# Side-chain edits in a nanobody against a Katanobacteria MarR-type protein

A binder for this site must cover hydrophobic helical side chains while accommodating the charged and polar groups around them. The target was an HTH marR-type domain-containing protein from Katanobacteria, possibly a single domain of it, and the binder was a 112-residue nanobody. All structures and binding outcomes described here were computed, not measured.

Target sequence: MGKTREQSIQMLLEKLACIFRTVASNTEFPFKQNHLNKTQAHILFFVARSKNDIAVKDLAKALKITSGAVTQYLNELVTKGLVKREEDQKDRRILKITLTESTKKHFETFKKVYFSAVCPLFADLADGEINQIAALLGKIRTDF

Starting nanobody: EVQLVESGGGLVQAGGSLRLSCVASGITISGKIMAWYRQPPGNERDWVATITKLGTNYADSVKGRFTVSRDNAKNTLYLQMNSLEPEDTATYYCWDFAYDIWGQGTLVTVSS

The two are predicted to dock like this:
Amino acid sequence: MGKTREQSIQMLLEKLACIFRTVASNTEFPFKQNHLNKTQAHILFFVARSKNDIAVKDLAKALKITSGAVTQYLNELVTKGLVKREEDQKDRRILKITLTESTKKHFETFKKVYFSAVCPLFADLADGEINQIAALLGKIRTDF
Amino acid sequence: EVQLVESGGGLVQAGGSLRLSCVASGITISGKIMAWYRQPPGNERDWVATITKLGTNYADSVKGRFTVSRDNAKNTLYLQMNSLEPEDTATYYCWDFAYDIWGQGTLVTVSS
């Protein structure tokens, strides 16, 4: 057999890193007009990807920064019209963070065009192979 | 500071052709992700075409009839529209991916 489990895991991680770098080099960071820093962009995309209500504590935990720091970044994103704070209907002590309607529309526009930019990178894979890769990657734990 | 200005729209008979232009200022469009969208009267904006470093992509409804290109020396994005149909009647918008900037649009009307 030629490879240890450690060698195979290392090869996988190196391949994933290469893929992500290639994707990044063939797309652009959106929202350049808004002059976002890396943390603000991370917050924005985290909120955009979330299927559940997001509170400040969720962002603090995910980004591994204080709730005070999150609040500061959120104030700037609110001022820029990218996100808004709303009271949670189930617990009015909690403020949930959502995208503004204009930002939601931008992400829909973004999604369509972003896909056009990255799809050619996968041209040598059949749809079934893409699905198999996604299923296998889904077995990797990311909830630590 | 980043601006996109579309032009070249007008009235054209079905089967005809038009070339739209989108002049950019405040950015250099070479290698950038740019797109054309259109908004038919009374409807939402629909994606038409995208140009990236890797090539171009088109909505099924325009594939084979429309071509997106750019002239880097003129900092201008083009949409060549051939074999126009009444269903192509819309306001056409140029869009920059990174800045999320739209032009003001240029109206294309295709008569029967």

Residues were numbered sequentially along each chain, without an antibody scheme. Each variant was built on and compared with the working design, the best one up to that point.

## Aspartate 100 to asparagine

Binder Asp100, in CDR3, hydrogen-bonded to and packed against target His106. By the model's reckoning, the asparagine variant was a stronger binder, and it became the working design. Asn100 kept the packing without the hydrogen bond in this pose, so removing the charge may have mattered more than that bond.

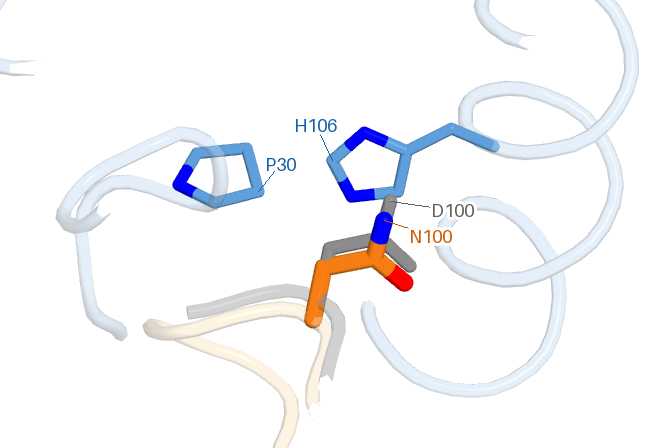
Aspartate 100 to asparagine near target Pro30 and His106, with the old side chain gray, the new one orange and target residues blue. Only one of the repeated predictions is pictured each time, with dashes for its possible hydrogen bonds; some don't hold up in repeat predictions, and the text doesn't count them.

## Threonine 52 to phenylalanine

Binder Thr52, in CDR2, rested against target Ala117. With phenylalanine in place, predicted binding was worse. The ring reached target Ser116 as well, but binder Lys53 lost its hydrogen bond to the target Ser25 backbone. The added bulk may have displaced the loop.

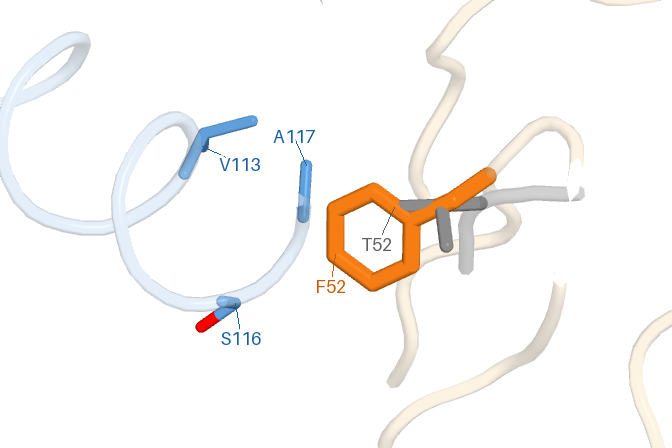
Threonine 52 to phenylalanine, with target Val113, Ser116 and Ala117.

## Alanine 35 to glycine and leucine 54 to glutamate

Binder Ala35, in CDR1, grazed target Val113, while Leu54, in CDR2, packed against target Asn26, Pro120 and Leu121. This variant was expected to bind far less tightly and yielded no reliable pose. A carboxylate among nonpolar groups or a loosened backbone could have been responsible, but the edits were not separated.

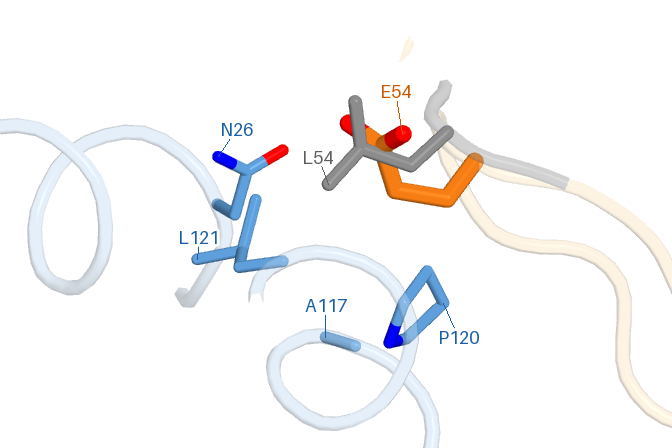
Leucine 54 to glutamate, with target Asn26, Ala117, Pro120 and Leu121.

## Phenylalanine 97 to isoleucine

Binder Phe97, in CDR3, contacted target Glu28, Pro30, Phe110, Val113 and Tyr114. Introducing isoleucine compromised the predicted affinity. Ile97 no longer reached Pro30 or Tyr114, suggesting that a smaller side chain branched close to the backbone filled this pocket poorly.

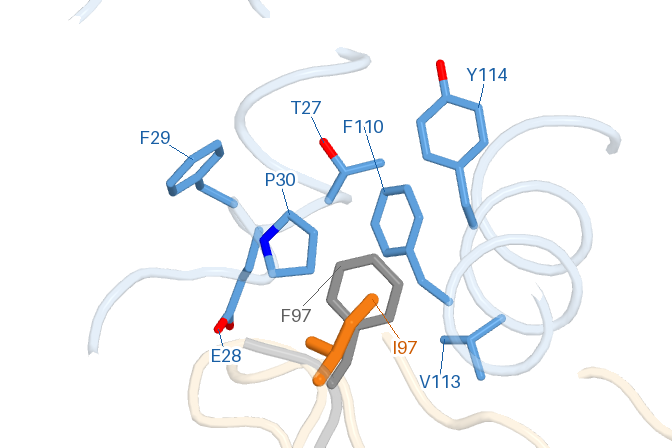
Phenylalanine 97 to isoleucine, with target residues including Glu28, Pro30, Phe110, Val113 and Tyr114.

## Isoleucine 33 to lysine and tryptophan 95 to alanine

Binder Ile33, in CDR1, touched target Thr27 and Ala117 and formed a backbone hydrogen bond to Glu28. Binder Trp95, in CDR3, covered target Thr109, Phe110 and Val113. The computed verdict was strongly unfavorable, and the model could not place the binder with confidence. Either the added charge or the lost ring might have disrupted packing.

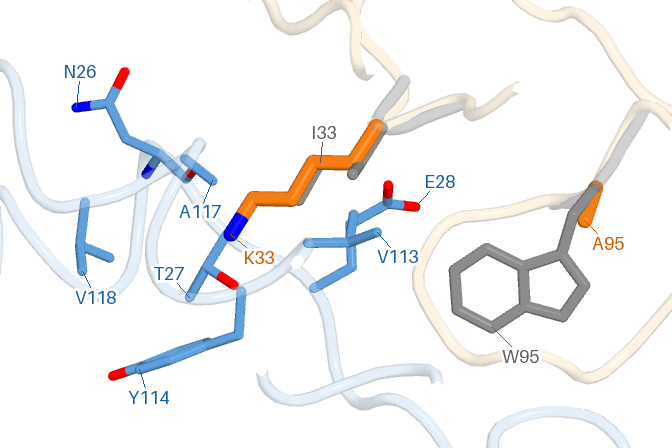
Isoleucine 33 to lysine and tryptophan 95 to alanine, laid onto the earlier pose near target Thr27, Glu28, Val113 and Ala117.

## Isoleucine 33 to lysine

Binder Ile33, which lay against target Thr27 and Ala117, was next edited alone. The variant performed far worse in the model than the working design, again without a dependable pose. Lysine thus sufficed for a large loss, perhaps by burying a charge, and the effect of alanine 95 remained unknown.

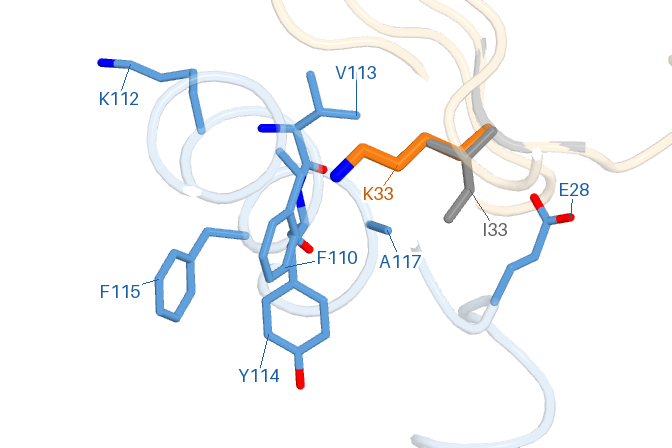
Isoleucine 33 to lysine, laid onto the earlier pose near target Glu28, Val113, Tyr114 and Ala117.

## Threonine 52 to serine

This edit removed a methyl group from binder Thr52, beside target Ala117. The model rated the variant a stronger binder, and it became the working design. Ser52 hydrogen-bonded to the Ala117 backbone, and binder Lys32 formed a salt bridge with target Glu28, although some hydrogen bonds elsewhere were lost. The smaller side chain probably let the hydroxyl approach the helix.

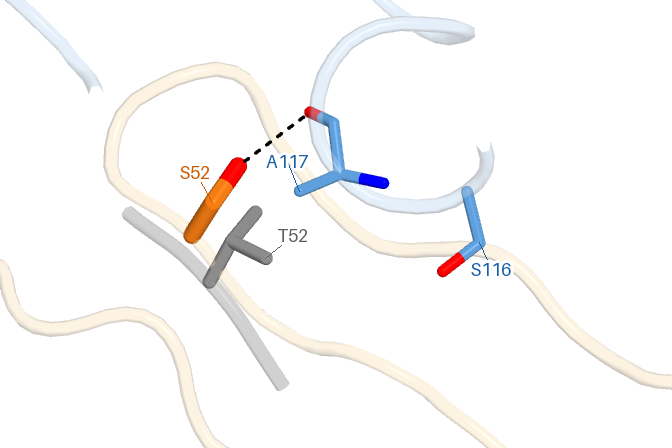
Threonine 52 to serine, with target Ser116 and Ala117.

## Leucine 54 to serine and tryptophan 95 to phenylalanine

Binder Leu54 now packed against target Asn26 and Val118, and Trp95 against target Thr109 and Val113. With both edits in place, predicted binding declined. Phe95 kept both partners, whereas Ser54 traded its packing for a hydrogen bond to the target Ala117 backbone, a bond that binder Ser52 lost. Reduced hydrophobic coverage at either position could explain the decline.

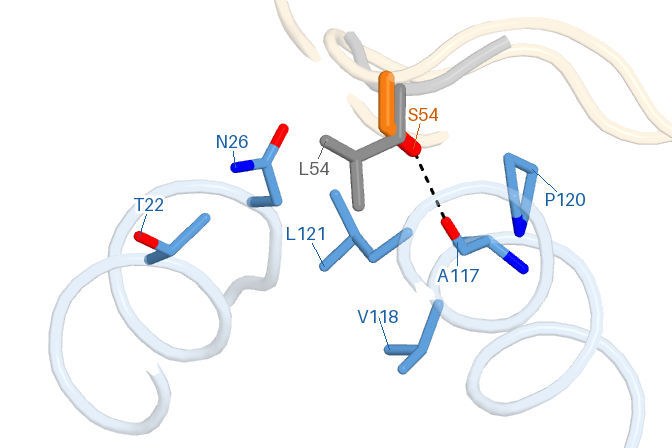
Leucine 54 to serine, with target residues including Asn26, Ala117 and Val118.

## Lysine 53 to leucine

Binder Lys53, in CDR2, leaned on target Asn26. The leucine variant was expected to bind about as tightly as the working design and was not retained. Leu53 made the same contact, suggesting that the charge contributed little.

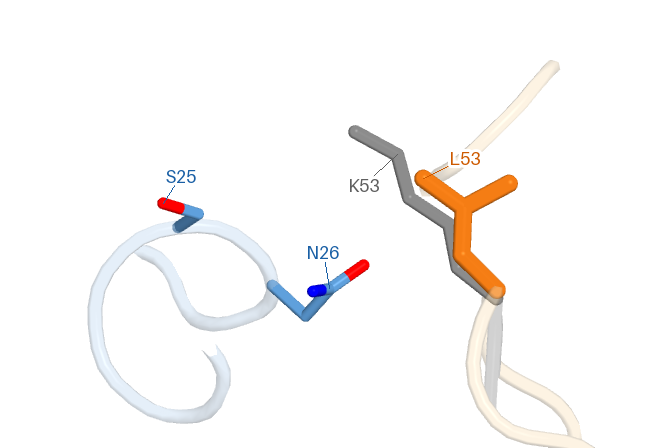
Lysine 53 to leucine, with target Ser25 and Asn26.

## Phenylalanine 97 to leucine and alanine 98 to arginine

Binder Phe97 contacted target Pro30, Phe110, Val113 and Tyr114. Neighboring Ala98 touched target Glu28 and Lys32 and made backbone hydrogen bonds with target Phe31 and Lys32. Together, the edits improved the predicted affinity, and both entered the working design.

Leu97 lost Val113 and gained Glu28 but, unlike isoleucine, still reached Pro30 and Tyr114. Arg98 kept its predecessor's packing and the backbone bond to target Lys32. Leucine's shape or arginine's charge near Glu28 may have helped, although Arg98 formed no salt bridge and neither edit was tested alone.

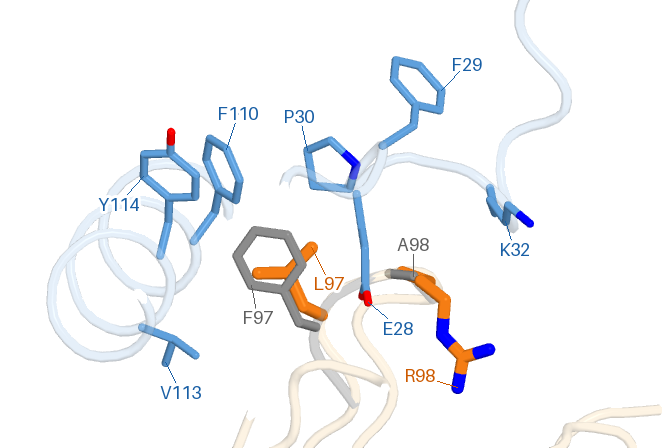
Phenylalanine 97 to leucine and alanine 98 to arginine, with target residues including Glu28, Pro30, Lys32, Phe110 and Tyr114.

## Serine 52 to proline

Binder Ser52 hydrogen-bonded to the target Ala117 backbone. The modelled verdict on proline was strongly unfavorable. Pro52 made only marginal contact with Ala117, and binder Ile33 lost its backbone bond to target Glu28. Proline could not donate a hydrogen bond and may also have distorted CDR2.

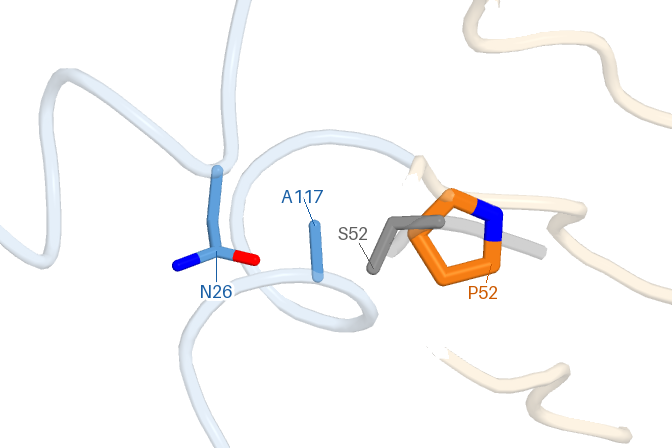
Serine 52 to proline, with target Asn26 and Ala117.

## Arginine 98 to lysine and asparagine 100 to aspartate

Binder Arg98 lay against target Glu28 and Lys32, and Asn100 by now hydrogen-bonded to target His106. The variant performed far worse in the prediction. Both new residues kept those contacts, which left the large loss unexplained. It agreed with the earlier preference for neutral asparagine, but lysine could also have contributed.

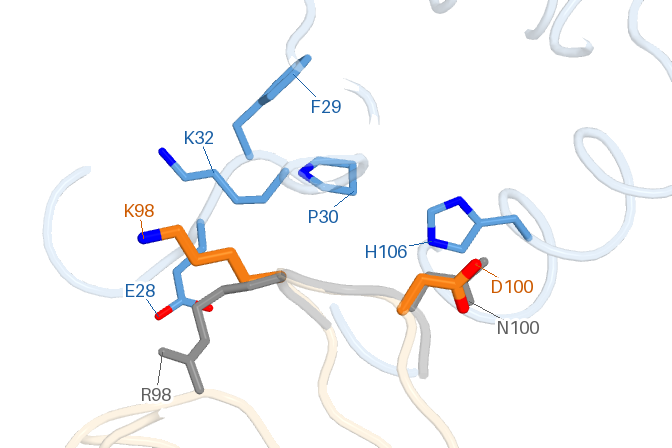
Arginine 98 to lysine and asparagine 100 to aspartate, with target residues including Glu28, Lys32 and His106.

## Alanine 35 to isoleucine

Binder Ala35 sat against target Val113. By the model's estimate, the isoleucine variant was a much weaker binder. Ile35 still touched Val113, but framework Tyr37 lost target Thr109 and Val113, and framework Trp47 lost target Lys112. The larger side chain probably wedged the framework away from the helix.

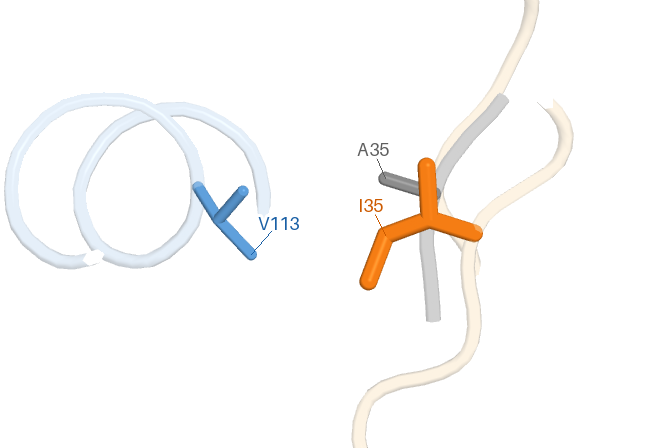
Alanine 35 to isoleucine, with target Val113.

## Serine 52 to arginine

The hydroxyl of binder Ser52 engaged the target Ala117 backbone. With arginine there, predicted binding was worse. Arg52 hydrogen-bonded to target Asn26 instead and packed on Ala117, while binder Ile33 and Ala35 lost contact with target Ala117 and Val113, respectively. As with phenylalanine, bulk seemed to disturb the surrounding fit.

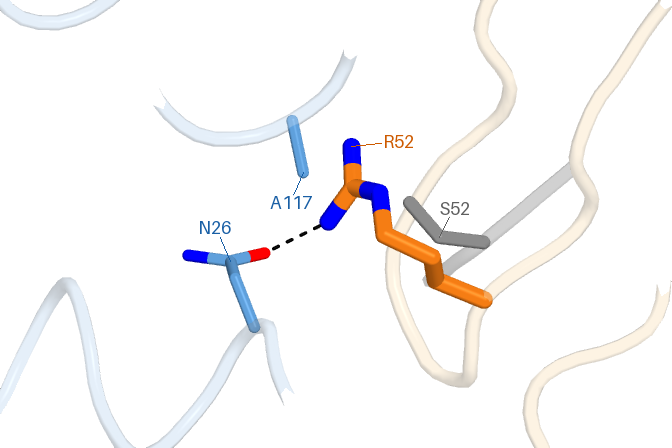
Serine 52 to arginine, with target Asn26 and Ala117.

## Isoleucine 33 to histidine and leucine 97 to serine

Binder Ile33 contacted target Glu28 and Ala117, and Leu97 contacted target Glu28, Pro30, Phe110 and Tyr114. This variant was expected to bind far less tightly. His33 kept its contacts and added a hydrogen bond to the target Asn26 backbone, while Ser97 only skimmed the pocket. Lost hydrophobic filling was a plausible cause, though a cost from histidine could not be excluded.

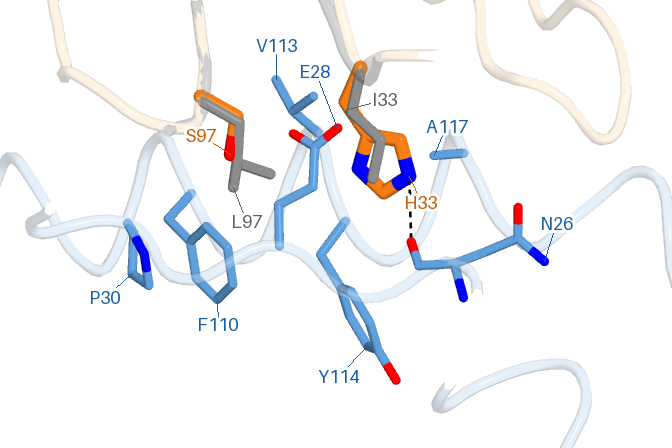
Isoleucine 33 to histidine and leucine 97 to serine, with target residues including Asn26, Glu28, Pro30, Phe110 and Tyr114.

## Asparagine 57 to tyrosine

Binder Asn57, in CDR2, packed against target Ser116 and hydrogen-bonded to its backbone. Introducing tyrosine roughly conserved the predicted affinity, and the working design was unchanged. Tyr57 lost the bond but extended to target Cys119 and Pro120, possibly an even exchange.

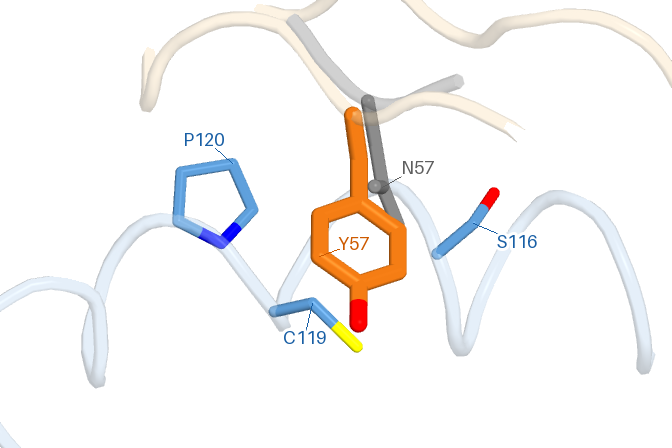
Asparagine 57 to tyrosine, with target Ser116, Cys119 and Pro120.

## Final design and site preferences

The best design carried threonine 52 to serine, phenylalanine 97 to leucine, alanine 98 to arginine and aspartate 100 to asparagine. It had a confidently modelled interface and was predicted to bind far better than the starting nanobody.

Final nanobody: EVQLVESGGGLVQAGGSLRLSCVASGITISGKIMAWYRQPPGNERDWVATISKLGTNYADSVKGRFTVSRDNAKNTLYLQMNSLEPEDTATYYCWDLRYNIWGQGTLVTVSS

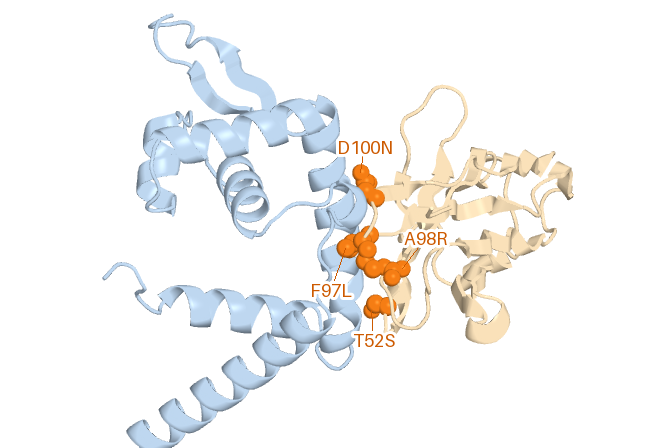
The whole final complex, with the target pale blue, the binder pale orange and the side chains differing from the start as orange spheres.

The predictions favored hydrophobic coverage of the target helix from Thr109 to Val118, supplied by binder Ile33, Tyr37, Trp47, Leu54, Trp95 and Leu97. Position 97 appeared to need a nonpolar side chain reaching target Pro30 and Tyr114. Close to the helix, small residues were preferred: alanine at binder position 35 and serine at 52. In CDR3, the model favored neutral Asn100 against target His106 and, alongside Leu97, Arg98 with its backbone bonded to target Lys32. Binder positions 53 and 57 each tolerated the one substitution tried.

The predictions argued against lysine at binder position 33, bulk at 35 or 52, proline at 52 and isoleucine at 97. Polar replacements at 54 and 97 also fared poorly, though they were tested only alongside other edits.